Target, UBC core domain-containing protein from Adineta ricciae (possibly one domain of it): MATGTNTRILEAYSGLVEWARSTAGTPGRIYEHQGSSLEQSGDNVPTDERYNNSASSDSINYAIIIRGLVYPSNDPPFNGRGLPIEIRVPDGYPAEPPEVYMRIQLRHPNIEKNGRICTELLDPETGYEDMSLIEVVKLVVQLMKEPETDTGVDSEALYLYEEVQSTYNQNITAAVMAQERR
Starting binder, a nanobody of 125 residues: DVQLVESGGGLVQPGGSLRLSCAASGRLSWLRPMGWFRQAPGKEREFVVAISWGGRTKDAVSLEGRFTISRDNAKNTVYLQINSLRPEDTAVYYCASARKRNLKGVEDPSSYDYWGQGTLVTVSS

Co-folded model of the target and the binder:
């Protein structure tokens, strides 16, 4: 049983899972939950919670790593496809923002080459104020549909989005359709 | 070249209701909070309510929940539902778009860099 910080994080995680379940199979579904680091691996103790920091730049301990699919739109360029994301919830959540990673190769103005989603709303220095995990998913879905153009981290994708949108859309469609063939 | 256009104002009886709309055009970021202010004749512009991109709101304490903001990001439109209208609610109502992405300081008019032209609400006495 968790004490202190873990209780609030587990409540947030349960809220996300219940929300995903309540929307499953509906036309308005934007998120499909796939699992988390809390899944048992043959006994009652969550195996991923035993992680300590490594000695690298990945020294932040995450309380939960959540996997799921986001569905930005049934229309082009996304064509109804689920895009895999990973939500990394730090021990200091909700005061500290989660980090979100896109787990397919996708060129988008607000996604770094390693897949990290970058927006002022997830940056503690500029705009983050406590967000539920449901709000984080909604932010990601909206950002996929309508990039934030003031603060792009992929300048090539930003240029295409703003100046050659047909090519941008073709690149998005190619990326989302390719994931099925693997 | 952002424009905010309010609509839905008019003459209404005390106790009635109105729904104001604010349509945004141009390259306005959907991440921006949107706010409603009002200005009665001879008075300073007064904060009514603001809403974040995700639906969180911040209300003026003095208005006791009679004003409900909502937004439709797909239509790029913000709404103000005004219930139980009183003669003192007579004012020009302004829609505005905040500079920052969060709700800090949204009650201060200086936090907004785009403003509509306003729509008049008159509550007969």

The UBC core is the fold of ubiquitin-conjugating enzymes. All structures and binding outcomes described here were computed, and none was measured. Residues are numbered sequentially along each chain.

The site on the target combined helical residues (Glu135, Lys138, Leu139, Gln142, Leu143 and Glu162) with loop residues running from Glu120 to Met131 and from Glu146 to Thr151. It was strongly acidic, with a greasy patch formed by Leu121, Leu139 and Leu143. In the starting model, the binder's first loop (CDR1) placed Trp30 against target Gln142, Leu143 and Glu146, with a side-chain hydrogen bond to the backbone of Glu146, while Leu31 lay against Leu121 and Glu148. In CDR2, Trp53 covered Leu121, Lys138 and Leu139, and Arg56 bridged to Glu135 and hydrogen-bonded to the backbone of Asp130. In CDR3, Arg101 paired with Glu120, Glu148 and Asp150, and Asn102 reached the backbone of Gly127.

Round 1 combined two mutations, Ser29Arg in CDR1 and Arg56Phe in CDR2. Under this pair, the interface with the target was predicted to become far weaker, and the starting design remained the running best. Ser29 had only grazed target Glu148, whereas Arg56 had held Glu135 and the Asp130 backbone. The variant had no reliable modelled placement, so its new contacts could not be read. Phenylalanine has no charge to offer Glu135, which may have contributed, but the two mutations were not separated.

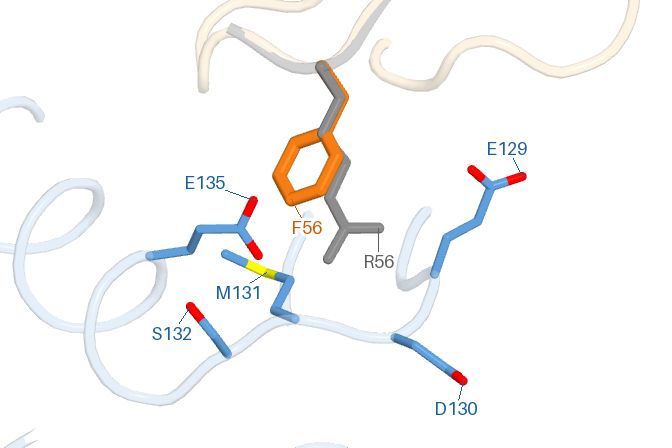
Arg56Phe laid onto the earlier pose, with the old side chain in gray, the new one in orange and target residues, including Glu129, Asp130 and Glu135, in blue. Each close-up shows one of several predicted models, with close polar atoms joined by dashes; the text counts only contacts that most of the models share.

Round 2 paired Arg27Trp in CDR1 with Arg56Lys in CDR2. In this variant, recognition of the target was predicted to be poorer, and the starting design was kept. Arg27 had sat at the edge of the interface, just touching target Glu162, and Arg56 had made its bridge to Glu135. Lysine preserves the positive charge at 56, while tryptophan removes the one at 27 from an acidic neighborhood. That loss may have mattered, though the model gave no dependable pose and the shares of the two mutations stayed unknown.

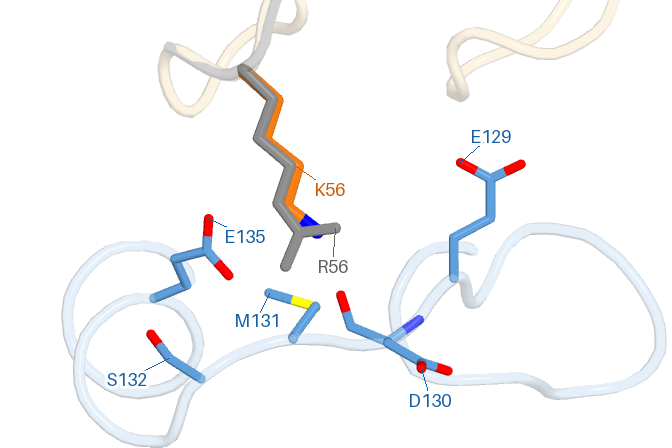
Arg56Lys laid onto the earlier pose, near target Glu129, Asp130 and Glu135.

Round 3 brought together Trp30Tyr in CDR1 and Arg56Thr in CDR2. The binder was changed at both places, and what followed for binding was a predicted impairment, so the running best did not move. Trp30 had filled the space beside target Gln142, Leu143 and Glu146, and Arg56 had supplied the charged contact with Glu135. Tyrosine is aromatic but smaller than tryptophan, and threonine is short and uncharged. Either change could have cost contact, and without a trustworthy pose the loss could not be apportioned between them.

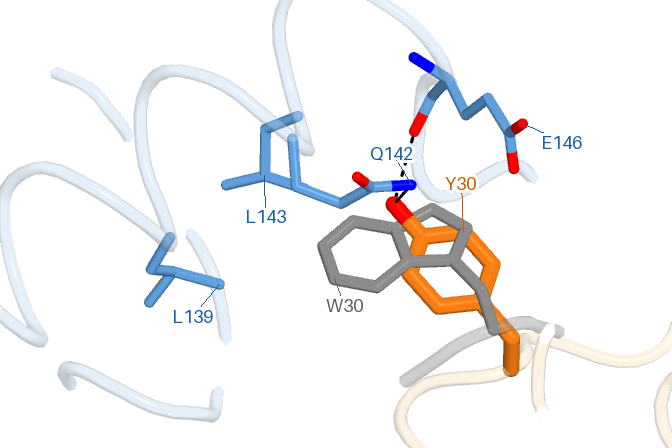
Trp30Tyr beside target Leu139, Gln142, Leu143 and Glu146.

Round 4 carried a single mutation, Trp30Phe. Under it, the interface with the target was predicted to become weaker, and the starting design stayed in place. Tryptophan had both covered target Gln142, Leu143 and Glu146 and hydrogen-bonded through its side chain to the Glu146 backbone. Phenylalanine is smaller and cannot form that hydrogen bond, which probably accounts for at least part of the drop. The variant's own contacts could not be modelled with confidence.

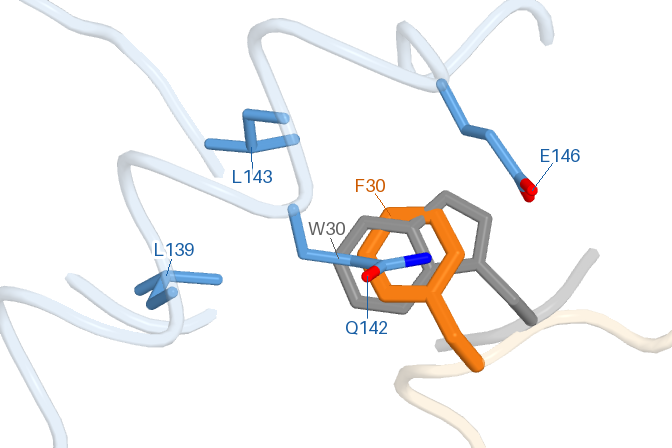
Trp30Phe beside target Leu139, Gln142, Leu143 and Glu146.

Round 5 tested Leu31His, also in CDR1. In the Leu31His variant, recognition of the target was predicted to be intact, about equal to the starting design, which was retained. Histidine rested on the same two target residues as leucine had, Leu121 and Glu148. Elsewhere, Trp30 gained contact with Leu121, and Arg101 gained a backbone-to-backbone hydrogen bond with Thr126, while Asn102 lost its hydrogen bond to the Gly127 backbone. The modest ring of histidine apparently fitted here, with small gains and losses roughly cancelling.

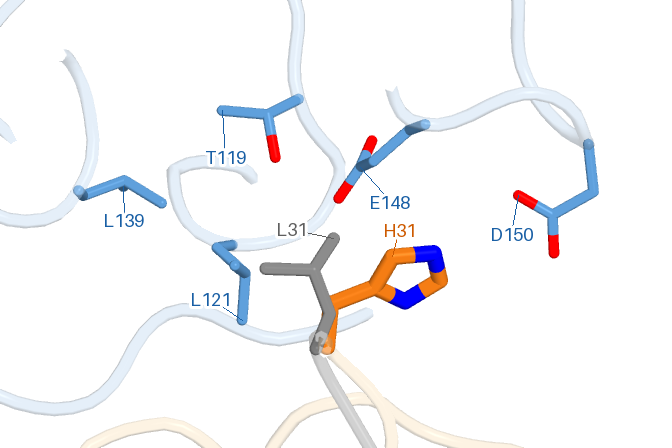
Leu31His near target Leu121, Leu139, Glu148 and Asp150.

Round 6 changed one residue, Ser29Gly. The binder lost the small side chain of Ser29, and what followed for binding was a predicted impairment; the starting design was still the running best. Serine had made only slight contact with target Glu148, so the contacts explain little of this result. Glycine makes a loop more flexible, and a less settled CDR1 is a possible cause, but no confident pose was available to test the idea.

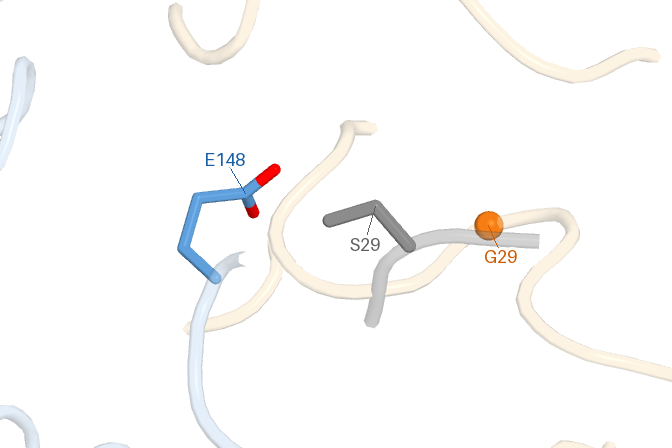
Ser29Gly laid onto the earlier pose, near target Glu148.

Round 7 replaced a charged CDR3 residue through Arg101Ser. Under this mutation, the interface with the target was predicted to become stronger, and the variant became the running best. Arginine had bridged to target Glu120, Glu148 and Asp150 and lain against Leu121; serine kept only a hydrogen bond to Glu120. Arg32 of the binder formed a new salt bridge with Glu120, and Asn102 lost its hydrogen bond to the Gly127 backbone. Arg32 may have taken over part of the charge pairing, but the contacts listed do not fully explain why giving up three salt bridges helped.

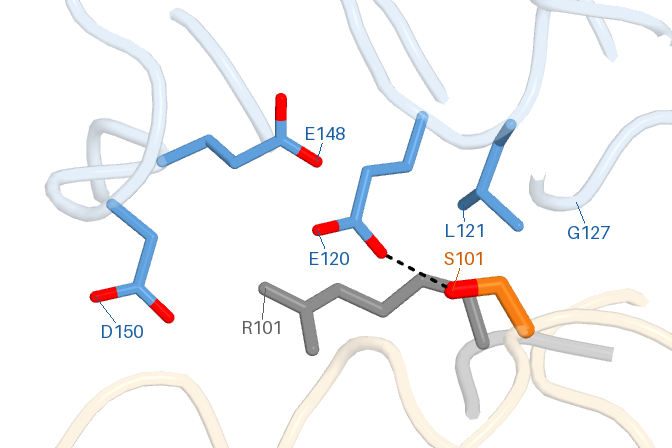
Arg101Ser near target Glu120, Leu121, Glu148 and Asp150.

Round 8, starting from the Ser101 design, introduced Leu31Val. In the Leu31Val variant, recognition of the target was predicted to be much poorer, and the Ser101 design was kept. In that design, Leu31 lay against target Glu148 alone. Valine is shorter than leucine and may have reached the surface less well. The size of the drop is more than one modest contact would suggest, and the valine variant had no pose firm enough to show what changed.

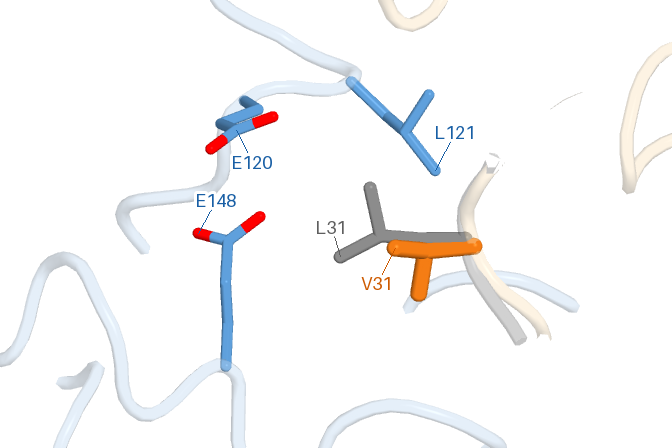
Leu31Val laid onto the earlier pose, near target Glu120, Leu121 and Glu148.

Round 9 placed a larger side chain at the same position, Leu31Phe. The binder was changed in bulk and aromaticity, and what followed for binding was a predicted impairment, leaving the Ser101 design in front. Phenylalanine touched both Leu121 and Glu148 of the target, where leucine had touched only Glu148. More contact therefore did not bring a better result; the extra bulk may have fitted poorly, though the contacts do not show where.

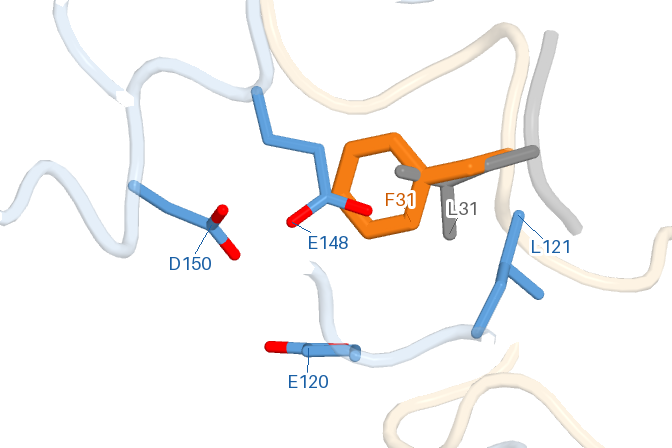
Leu31Phe near target Glu120, Leu121, Glu148 and Asp150.

Round 10 returned to CDR2 with Arg56His. Under Arg56His, the interface with the target was predicted to become stronger, and this variant became the running best. Arginine had by then kept only its hydrogen bond to the Asp130 backbone. Histidine preserved that bond and also lay against target Glu129 and Asp130. In addition, Arg27 formed a salt bridge with Glu162, and Leu31 regained contact with Leu121. A compact ring that is also polar seems to suit this loop, offering both surface contact and a hydrogen bond.

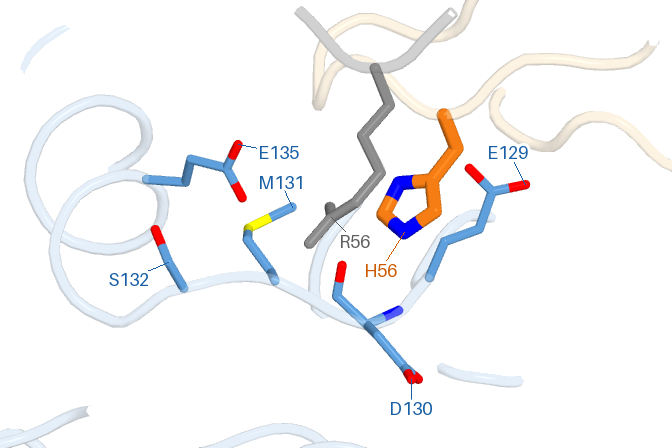
Arg56His near target Glu129, Asp130, Met131 and Glu135.

Round 11 applied Leu31Val to the new design, which carried Ser101 and His56. In this variant, recognition of the target was predicted to be much poorer, and the running best was unchanged. Leucine had been touching both Leu121 and Glu148 of the target. As in the earlier background, valine's shorter side chain offers a plausible reason, but no clear pose emerged to confirm it.

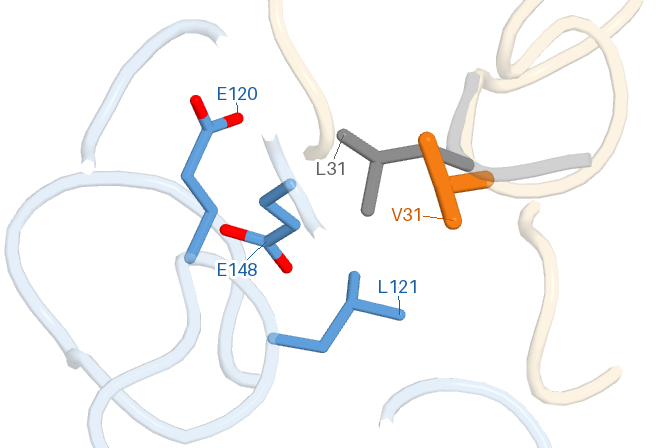
Leu31Val laid onto the earlier pose, near target Glu120, Leu121 and Glu148.

Round 12 altered a CDR3 residue away from the target, Glu107Tyr. The binder was changed there without any direct contact before or after, and what followed for binding was a large predicted impairment; the His56 design was kept. Trp30 gained a hydrogen bond to the Glu146 backbone, but Arg27 lost its salt bridge with target Asp150, and Leu28 lost its contact with the same residue. The effect was evidently indirect. Replacing a negative charge with a large ring may have disturbed the binder's own loops.

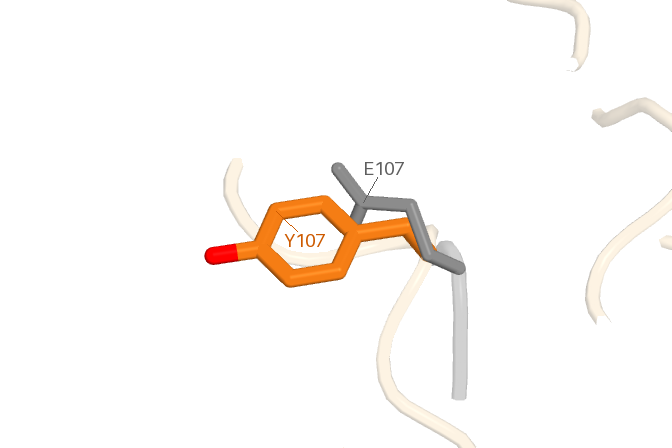
Glu107Tyr in CDR3, with no target residue close enough to be drawn.

Round 13 joined Leu31Val in CDR1 to Ser101Lys in CDR3. Under the pair, the interface with the target was predicted to become stronger, and the double variant became the running best. Val31 only grazed Leu121 and Glu148, whereas Lys101 formed salt bridges with target Glu120, Glu148 and Asp150. Trp30 gained contact with Leu121 and a hydrogen bond to the Glu146 backbone; Arg27 lost its bridge to Asp150, and Arg32 its bridge to Glu120. Since Leu31Val alone had done badly in the same background, the gain depended on Ser101Lys, most likely through its positive charge among acidic residues. Ser101Lys without valine was not tried.

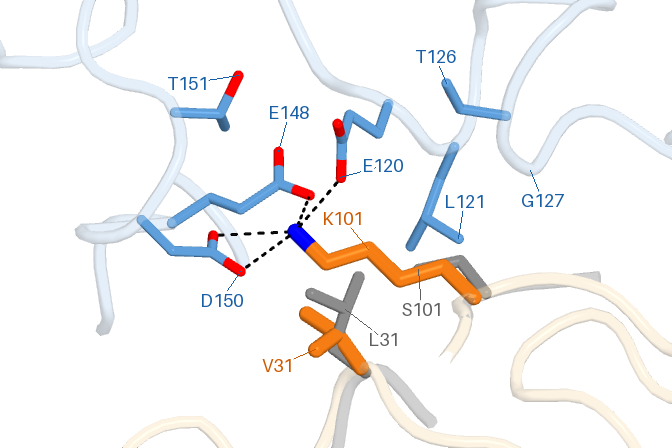
Ser101Lys and Leu31Val near target Glu120, Leu121, Glu148 and Asp150.

Round 14 replaced the new lysine through Lys101Tyr. In the Lys101Tyr variant, recognition of the target was predicted to be much poorer, and the lysine design was retained. Lysine had been pairing with Glu120, Glu148 and Asp150 of the target. Tyrosine is neutral and cannot form those salt bridges, which is a likely reason for the fall, although its own placement was too uncertain to interpret.

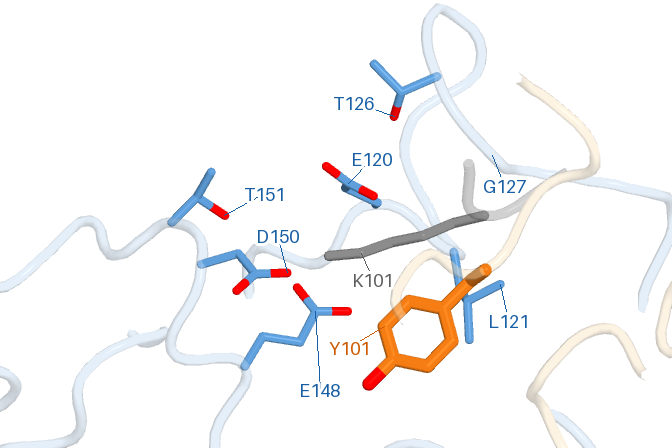
Lys101Tyr near target Glu120, Leu121, Glu148 and Asp150.

Round 15 made one CDR1 mutation, Leu28Tyr. The binder was changed in size and polarity at that point, and what followed for binding was a large predicted impairment, so the running best stood. Leu28 had lain against target Glu148 and Asp150. Tyrosine is bulkier and may not have fitted in the same space, but the variant lacked a dependable pose.

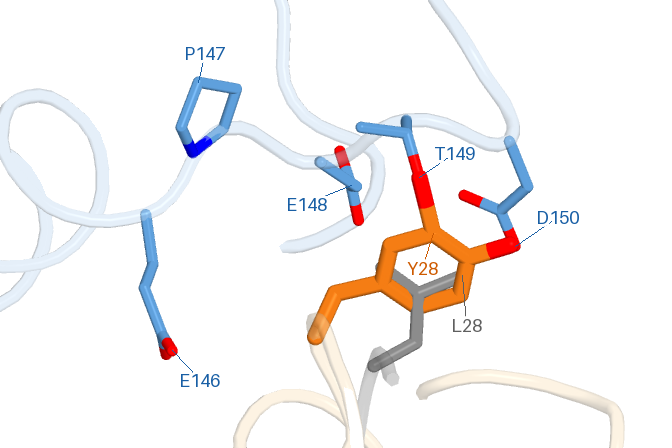
Leu28Tyr near target Glu146, Pro147, Glu148 and Asp150.

The best design overall was therefore the one from round 13, which differed from the start by Leu31Val, Arg56His and Arg101Lys and was predicted to bind far better.
Final binder: DVQLVESGGGLVQPGGSLRLSCAASGRLSWVRPMGWFRQAPGKEREFVVAISWGGHTKDAVSLEGRFTISRDNAKNTVYLQINSLRPEDTAVYYCASARKKNLKGVEDPSSYDYWGQGTLVTVSS

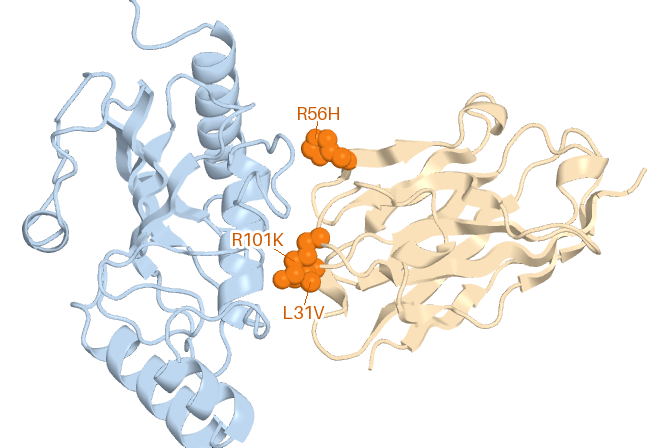
The whole final complex, with the target in pale blue, the binder in pale orange and the side chains that differ from the start as orange spheres.

Taken together, the predictions favored a binder that set one large aromatic residue on the helix and positive charge among the acidic loops. Trp30 carried the first role, covering target Leu121, Leu139, Gln142, Leu143 and Glu146; phenylalanine alone was poorer there, as was tyrosine in a pair. Trp53, never varied, covered Leu121, Met131, Lys138 and Leu139 and is best kept. Position 101 favored lysine, facing Glu120, Glu148 and Asp150. Serine was better than the original arginine, so charge was not the whole story, and lysine and arginine were never compared directly. Tyrosine was to be avoided.

Position 56 favored histidine, against Glu129 and Asp130; phenylalanine, lysine and threonine fared badly there, but only alongside other mutations. Leu28 is best left as leucine. At position 31, valine was harmful by itself and acceptable only together with Lys101, phenylalanine was poorer, and histidine was neutral in the starting design. Arg27, which bridged to Glu162, is a sensible residue to keep, though its replacement was tested only in a pair. Ser29 and Glu107 also merit caution, because changing either was predicted to hurt despite little or no direct contact.